# Side-chain preferences of a nanobody modelled against invasion protein IalB

The target is invasion protein IalB from Acetobacteraceae, a protein involved in pathogenesis, and the sequence used here may represent a single domain. The site lies mainly on β-strands, where small hydrophobic side chains sit among charged and polar ones, with further contributions from loops.

Target sequence: MAVFADWIVRCETRAAAGTAPAARQCEMAQTTQDQRQQPVAVVALGRTGKGEPLRIVAQVPVNLQIGPPARLVLDIPNRPAEPPLALAFRNCVPRGCFAELEMRDEAVLRRLRSRPAEAAARMEWKDAAGGDASIPVSFRGFAAAFEALAKESE

Starting nanobody (VHH) sequence: QLQLVETGGGLVKPGGSLRLSCVVSGFTSFFTFDAWVRQAPGKELEWVSDIRPGIGLTYYADSVKGRFTISTDNAKNTLYLQMSSLKPEDTAVYYCARLEGGYGSKKTYWGQGTQVTVSS

Folding the sequences together gives this model.
């Protein structure tokens, strides 16, 4: 486990099991906790396996509209608006709803890696009543965490 | 193909302890959640505890907080639930589950369950 300001990079090595070979898997993540120190939201980046595309995944609280995507809003004050990233909701369990985007486009990855560390983004979605809900997504340490994640995937 | 197999259930007296094990074989999505879920006779499923193996975050239902501990052993591909101070209300079939949160498929994998009975 390595900490890069607001991002944690963690890897695990899973032993071989049945026909599955031993594997090393890494992710970078940040969490939002409630006042009881329990995680209520997670934003993570990782690959499902060697050679697979990088994915961004958000876990947000239940009681939401699943038709509209979650939106990672990248706007920076006093700069031109940028297109948000749309994360499609795939499933919900009692502990949260999960939305994802497969990042095959290098331009998307470049936008994230080059973002100023002090310019937090927002993950936004629609609650069940159609109102706006959001959490902040910090970019402090993102570039360093991303480089560390890439190195572990070599 | 992912498979989960629970063991460690049984009969125990109130105040006793048990450790449940769930051996996981195969691979799933990198972005996963491991959980213990229980169902008492005639009741709905109750989410007991979960852990995110990558970053090690844990959650406990209020009914078990302070009495149960979830953990993993990645060298053995095993999920554990250490149960202490057991009460008759903890009597249930306990299932382990692996959930691929936000990954675009129906990839919730369940074990067959193990019976825990807390009785004098």
């Amino acid at each position: 486990m390595a900490v890069f300001a607001d991002w944690i990079v963690r890897c695990e090595t899973r032993a071989a099991a049945g026909t599955a070979p031993a594997a090393r898997q890494c992710e970078m993540a940040q969490t939002t906790q409630d006042q009881r120190q329990q995680p209520v939201a997670v934003v993570a980046l990782g690959r499902t396996g060697k050679g697979e595309p990088l994915r961004i995944v958000a876990q947000v609280p239940v009681n939401l509209q699943i038709g509209p995507p979650a939106r990672l809003v990248l706007d920076i004050p006093n700069r031109p608006a940028e297109p948000p990233l749309a994360l499609a909701f795939r499933n919900c369990v009692p502990r949260g709803c999960f939305a994802e985007l497969e990042m095959r486009d290098e331009a998307v990855l470049r936008r994230l890696r080059s973002r100023p560390a002090e310019a937090a983004a927002r993950m936004e979605w629609k609650d069940a009543a159609g109102g706006d809900a959001s959490i902040p997504v910090s970019f402090r340490g993102f570039a360093a965490a991303f480089e560390a994640l890439a190195k572990e995937s070599e | 193909q992912l498979q989960l197999v629970e063991t460690g259930g049984g009969l125990v007296k109130p105040g006793g302890s048990l450790r449940l094990s769930c051996v996981v074989s195969g691979f799933t999505s990198f972005f996963t959640f491991d959980a213990w879920v229980r169902q008492a006779p005639g009741k709905e499923l109750e989410w007991v505890s979960d852990i995110r193996p990558g970053i090690g975050l844990t959650y406990y239902a209020d009914s078990v907080k302070g009495r149960f501990t979830i953990s993993t052993d990645n060298a053995k591909n095993t999920l554990y639930l250490q149960m202490s101070s057991l009460k008759p209300e903890d009597t249930a079939v306990y299932y382990c589950a692996r959930l691929e949160g936000g990954y675009g498929s129906k990839k919730t994998y369940w074990g067959q369950g193990t019976q825990v009975t807390v009785s004098s």

Residues are numbered sequentially along each chain, not by an antibody convention. Substitutions always refer to the binder, whose recognition loops are CDR1, CDR2 and CDR3. Each candidate is made from and compared with the current lead, initially the starting design. All structures and outcomes are computed predictions, untested by experiment.

## 1. Candidate G54T+G104K

Binder G54 in CDR2 and G104 in CDR3 form backbone hydrogen bonds to target R10 and E100, respectively. With G54T+G104K, the candidate ranks worse. It cannot be placed reliably on the target. Glycine may allow backbone shapes or close approaches that larger residues hinder, although either substitution could be responsible.

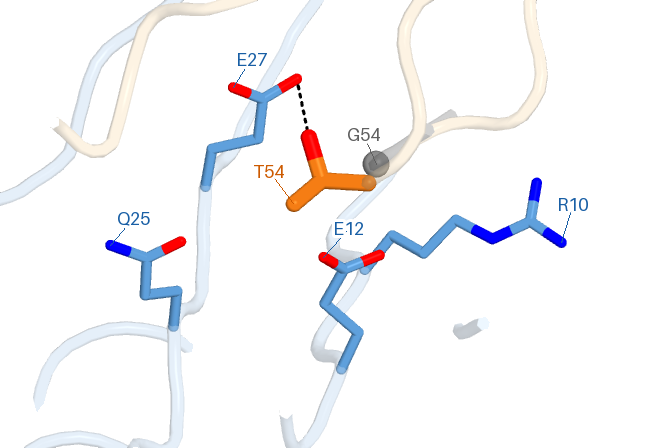
G54T near target R10, E12, Q25 and E27, with the old residue gray, the new side chain orange and target residues blue. In every panel, a dashed line is a polar contact in that particular model; only those that persist from model to model count as bonds in the text.

## 2. Candidate R98Y+G101K+Y103F

These substitutions all fall in CDR3, where R98 lies near the like-charged target R14, G101 grazes target N91 and F98, and Y103 rests against target T48 and R55. The combination ranks far worse. Its binding geometry is uncertain, so contacts cannot explain why any relief of charge repulsion is outweighed.

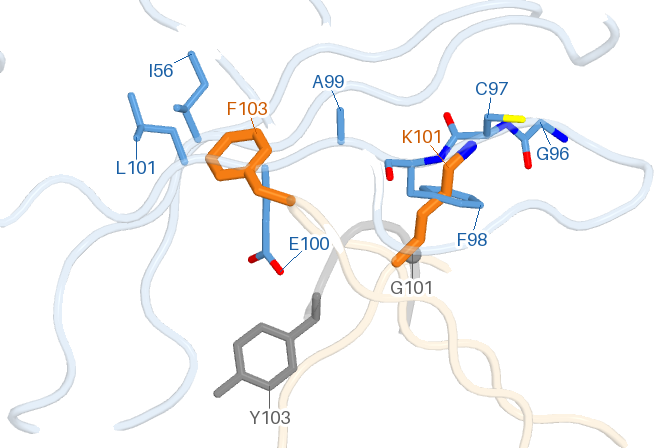
Y103F and G101K, overlaid on the current lead's pose, near target I56, F98 and E100.

## 3. Candidate S29T+R98Y+S105D

Here R98Y, beside target R14, accompanies substitutions at CDR1 S29, which brushes target T48, and CDR3 S105, which has no persistent partner. This candidate ranks far worse, and no dependable pose emerges. Sharing R98Y with the preceding candidate casts suspicion on that substitution without isolating it.

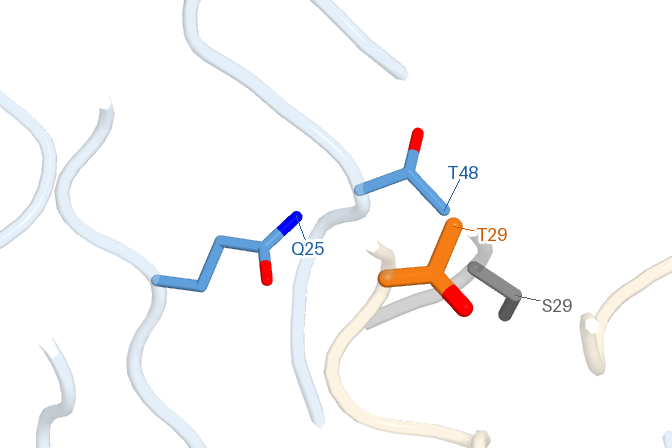
S29T beside target Q25 and T48.

## 4. Candidate Y103S

Y103S removes the CDR3 ring that lies against target T48 and R55. The ranking is essentially unchanged, and the current lead stays. Serine only skims target T48, R55 and E100, and binder G104 loses its backbone bond to target E100. Binder F30, however, gains packing against target L45, R55 and V57, which may compensate.

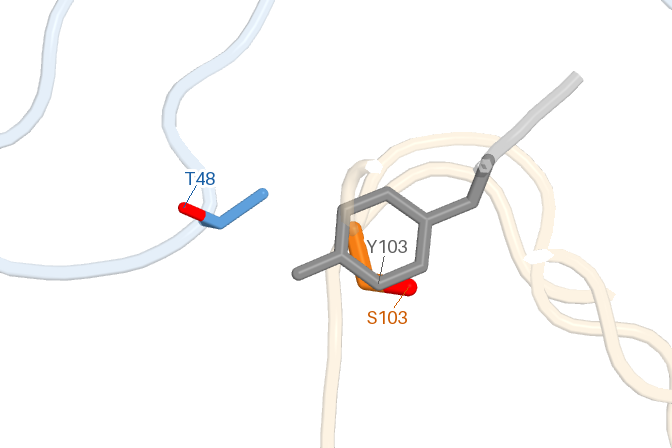
Y103S near target T48, with the old binder overlaid on the new pose.

## 5. Candidate I55Y

CDR2 I55 contacts target I8 and A29, while its backbone bonds to target R10. Replacing it with tyrosine gives a candidate that ranks worse. The new contacts are unresolved, but a long ring with a polar tip may fit this small hydrophobic patch less well than isoleucine.

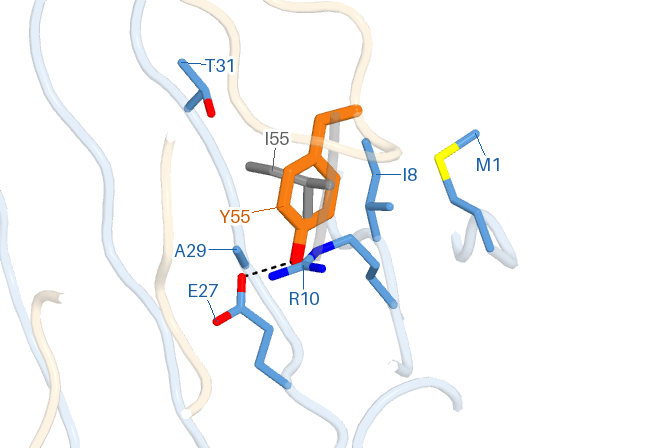
I55Y among target I8, R10, A29 and T31.

## 6. Candidate F27R+Y59K

Positive charges replace CDR1 F27, which lies against target R14 and A23, and CDR2 Y59, which lies against target Q38 and R95. The pair ranks far worse. No trustworthy complex is predicted. Aromatic rings can stack on arginine, so exchanging them for cations plausibly turns favorable packing into repulsion.

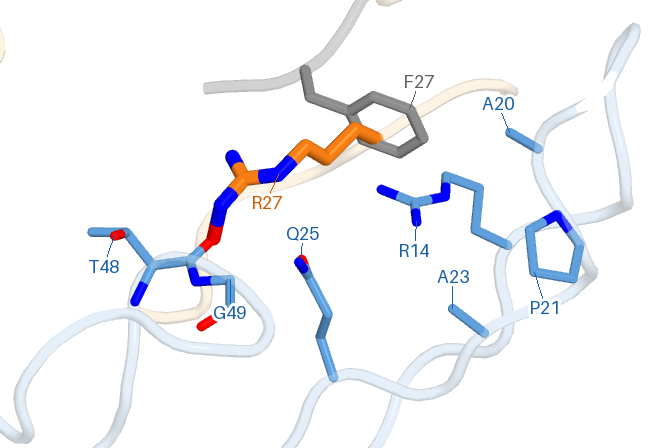
F27R near target R14, A23 and Q25.

## 7. Candidate F31W+D50T

F31W enlarges a CDR1 ring resting on target A44 and V57, while D50T removes the CDR2 carboxylate that forms a salt bridge with target R95. The result ranks far worse than the current lead and has no well-defined placement. Crowding by tryptophan, loss of the charge pair, or both could account for this.

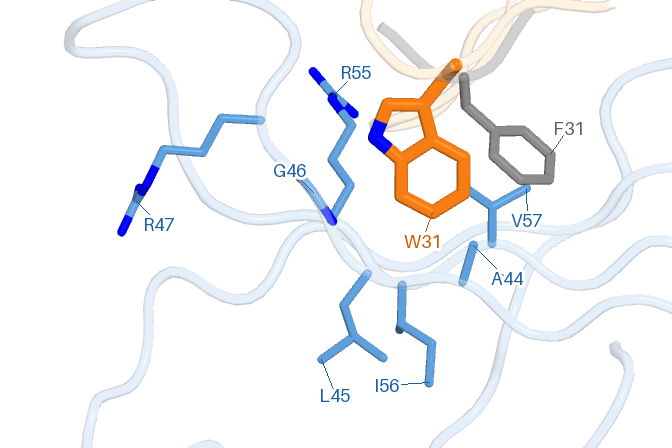
F31W, overlaid on the current lead's pose, near target A44, G46, R55 and V57.

## 8. Candidate F33R+R52K+Y103F

Before substitution, CDR1 F33 contacts target Q59, CDR2 R52 forms a salt bridge with target E27, and CDR3 Y103 meets target T48 and R55. Changing them together ranks worse. Without a reliable pose the cause remains open, although F33R adds positive charge facing a site already rich in arginine.

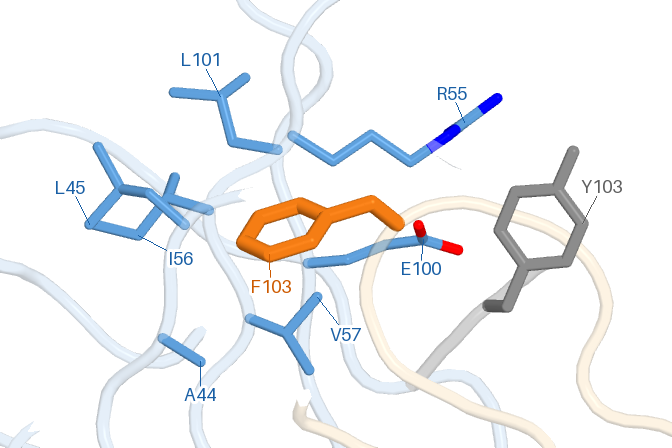
Y103F, overlaid on the current lead's pose, near target R55, V57 and E100.

## 9. Candidate F27I+I55L+T58A

This set alters CDR1 F27, on target R14 and A23; CDR2 I55, on target I8 and A29; and CDR2 T58, in slight contact with target P39. It ranks worse. The model does not settle on a pose, but since the replacements are all nonpolar, shape may matter beyond hydrophobicity alone.

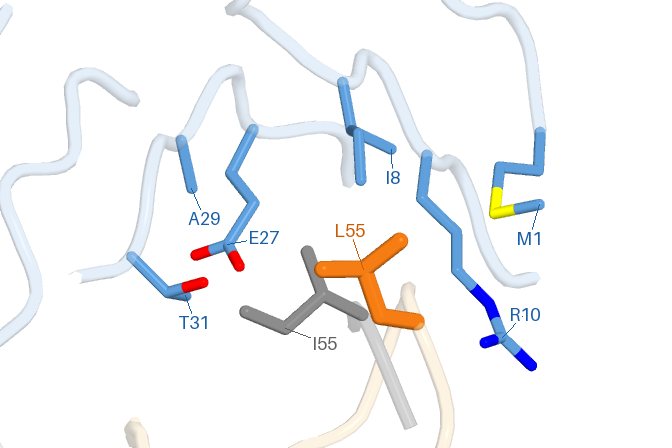
I55L, overlaid on the current lead's pose, near target I8, R10, A29 and T31.

## 10. Candidate S29N

S29N places an amide at a CDR1 position that only just reaches target T48. The candidate ranks about level with the current lead and is not retained. Asparagine brushes target R14 and Q25, while binder F27 loses its packing with target A23. Binder position 29 appears peripheral in this pose.

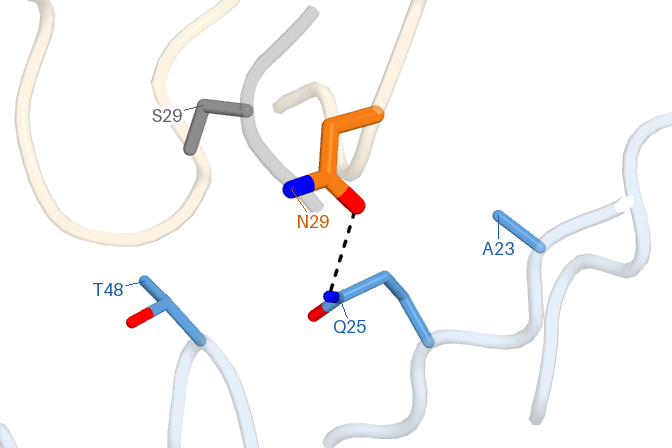
S29N near target A23, Q25 and T48, with the old binder overlaid on the new pose.

## 11. Candidate F31M

F31M exchanges the CDR1 ring on target A44 and V57 for a flexible hydrophobic chain. This candidate ranks better and becomes the current lead.

Methionine lies against target V42, V57, A58 and F98, and the pose shifts. Binder F27 gains packing with target E12, and the backbones of binder T28 and F30 bond to target E12 and E27, respectively. In exchange, binder F27 releases target A23, binder F30 releases target Q25, and framework N74 loses its hydrogen bond to target E12. The gain may owe as much to this reseating of CDR1 as to methionine's own packing.

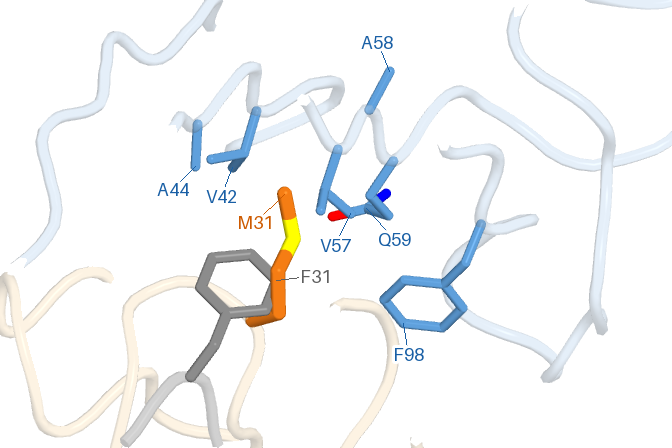
F31M among target V42, V57, A58 and F98, with the old binder overlaid on the new pose.

## 12. Candidate T28D+S29H+M31Y

In the reseated CDR1, T28 hydrogen-bonds to target R10 and E12, S29 grazes target R10 and E27, and M31 occupies the patch around target V42 and V57. Substituting all three ranks worse. The pose moves: binder D28 has no stable partner, H29 skims target Q25, and Y31 leaves the patch for target R14. Losing the CDR1 hydrogen bonds and hydrophobic anchor probably outweighs a regained salt bridge between binder R52 and target E27.

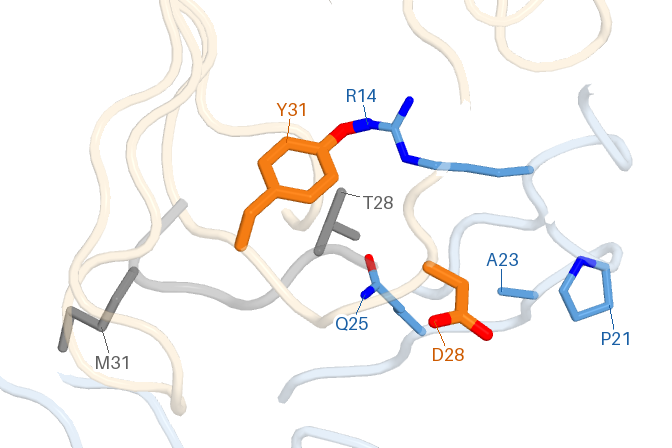
M31Y and T28D near target R14, P21, A23 and Q25, with the old binder overlaid on the new pose.

## 13. Candidate Y103P+K106G

CDR3 Y103 now hydrogen-bonds to target E27 and E100 and covers target G46, T48, R55 and V57. Binder K106 lies along target R90 and N91, bonding to the backbone of the former. With Y103P+K106G, the design ranks worse. In a shifted pose, proline rests on target E100 and glycine scarcely reaches target N91. Binder T28 also loses its backbone bond to target E12, suggesting that CDR3 helps hold CDR1 in place.

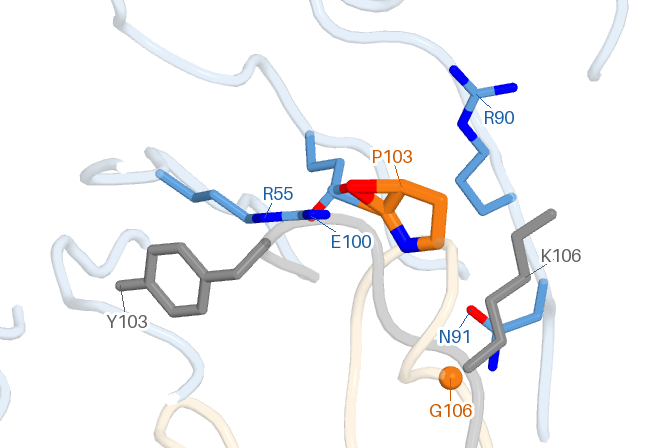
Y103P and K106G near target R55, R90, N91 and E100, with the old binder overlaid on the new pose.

## 14. Candidate L57A+G101V

L57A shortens a CDR2 side chain touching target T31 and P39, and G101V adds bulk where CDR3 hardly reaches target F98. The pair ranks better and is carried forward. Alanine keeps the contact with target P39, valine sits against target F98, and binder K106 gains target V93, although some packing is lost, including that of binder F33 with target F98. Valine on an aromatic ring is a plausible source of the gain, but its effect cannot be separated from that of L57A.

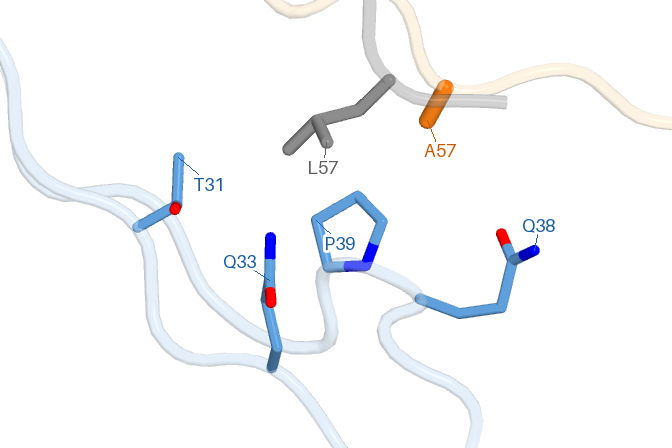
L57A beside target T31, Q33, Q38 and P39.

## 15. Candidate M31F+S105G+K106G

Phenylalanine replaces CDR1 M31, which contacts target V42, V57, Q59 and F98. Glycines replace CDR3 S105, marginally touching target N91, and K106, resting on target N91 and V93. The candidate ranks worse. Binder F31 still covers the hydrophobic patch, but the glycines make only glancing contacts, the pose shifts, and binder T28 loses its backbone bonds to target R10 and E12. A looser CDR3 may therefore be the cause, more than the ring.

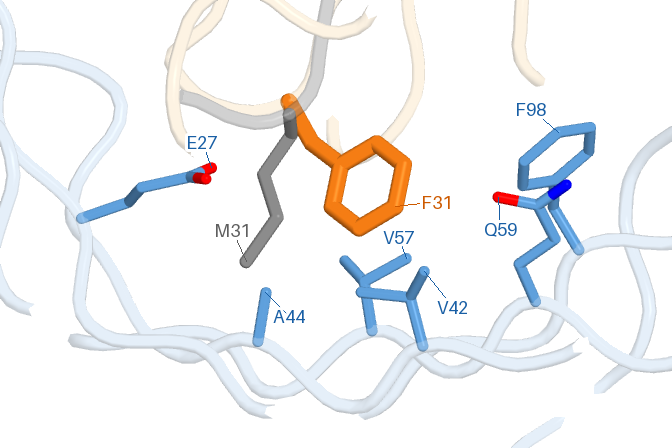
M31F among target V42, A44, V57 and F98, with the old binder overlaid on the new pose.

## 16. Candidate I55L+G102L

Leucine is introduced at CDR2 I55, now against target T31 and V42, and at CDR3 G102, which skims target V57 and E100. This combination ranks far worse. Binder L55 keeps the same partners, whereas L102 finds none that persist. Binder Y103 loses its backbone bond to target E100, and framework K65 approaches the like-charged target R36. G102L may distort CDR3, though these modest changes do not fully explain so large a drop.

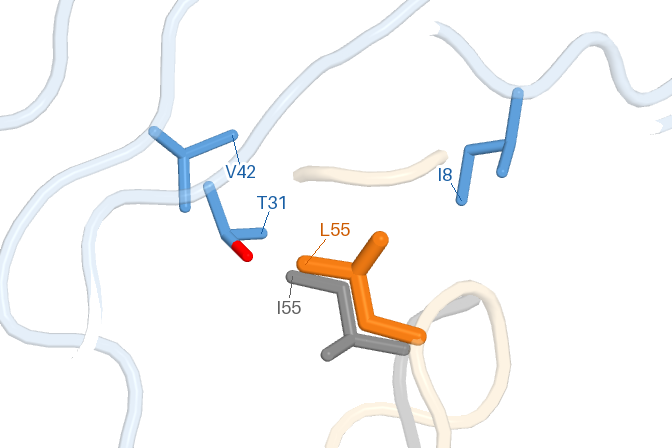
I55L beside target I8, T31 and V42.

## 17. Candidate M31F+F33I+R52Q

M31F, on the patch around target V42 and V57, is combined with substitutions at CDR1 F33, now against target R95, and CDR2 R52, now hydrogen-bonded to target Q59. Ranking better, this candidate takes over as the current lead.

Binder F31 keeps methionine's partners and adds target A44, while binder I33 and Q52 preserve their predecessors' contacts. Binder I55 gains target P39, and the backbone of binder S105 bonds to target N91. Smaller neighbors may let the ring fill the patch, and glutamine removes positive charge from a loop facing target R95, but the credit belongs to the set.

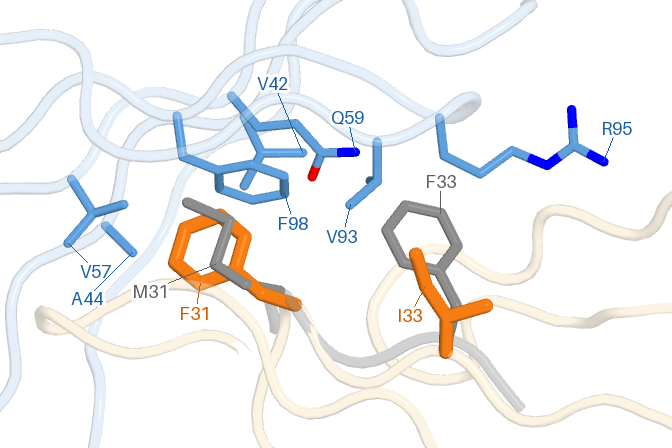
M31F and F33I among target V42, A44, V57, Q59, R95 and F98.

## 18. Candidate T28I+G104Y

CDR1 T28 rests on target R10 and bonds through its backbone to target R10 and E12, while the CDR3 G104 backbone bonds to target E100. With T28I+G104Y, the candidate ranks far worse. Isoleucine retains threonine's contacts, but tyrosine lies against target T48, and the CDR3 backbone bonds to target E100 and N91 disappear. Disruption of CDR3 seems the likelier cause, despite a new salt bridge between binder K106 and target E100.

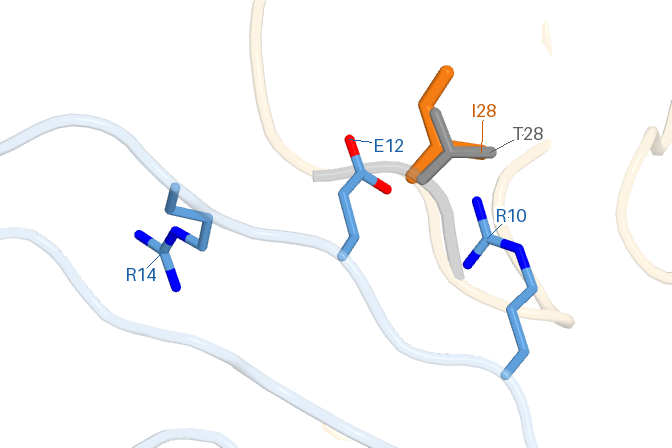
T28I beside target R10, E12 and R14.

## The best design and what the predictions favor

Candidate 17 is the best overall and ranks far better than the start. It carries F33I+R52Q+L57A+G101V, with binder position 31 having returned to phenylalanine by way of methionine.

Final sequence: QLQLVETGGGLVKPGGSLRLSCVVSGFTSFFTIDAWVRQAPGKELEWVSDIQPGIGATYYADSVKGRFTISTDNAKNTLYLQMSSLKPEDTAVYYCARLEVGYGSKKTYWGQGTQVTVSS

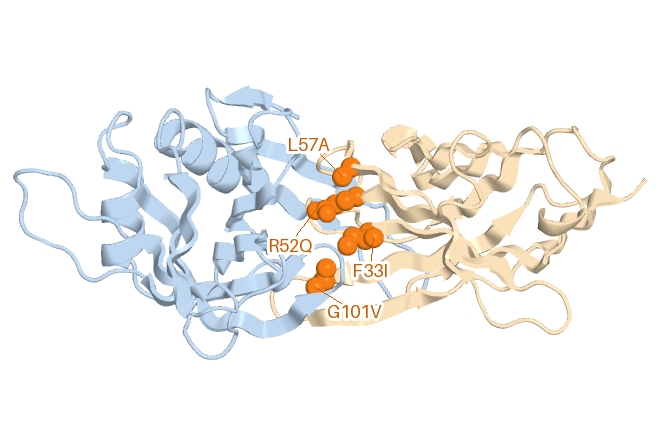
The final complex, with the target pale blue, the binder pale orange and side chains that differ from the start as orange spheres.

The predictions favor a hydrophobic center on target V42, A44, V57 and F98, covered by phenylalanine or methionine at binder position 31, with the preference apparently depending on its neighbors. Aliphatic side chains surround it: binder I55 on target P39 and V42, L99 on target V93, and V101 on target F98. Alanine suffices at binder position 57, and neutral Q52 bonds to target Q59.

The target's arginines are met largely by aromatic rings, with binder F27 on target R14, F30 on target R10, Y59 on target R95 and Y103 on target R55, although serine can replace that last ring in the starting pose. Target R95 also takes packing from binder I33 and a salt bridge from the acidic D50. Backbone hydrogen bonds appear to secure the arrangement, joining CDR1 to target R10, E12, R14 and E27, and CDR3 to target N91 and E100.

Tyrosine at binder position 55 is disfavored on its own in the starting pose. The other cautions rest on combined substitutions: new positive charges facing the target's arginines, tryptophan or tyrosine at binder position 31, I55L, R98Y, loss of binder D50 or K106, and larger residues at binder G54, G102 or G104. Overall, the predictions favor closely fitted hydrophobic side chains that leave the loop backbones free to hydrogen-bond to the target.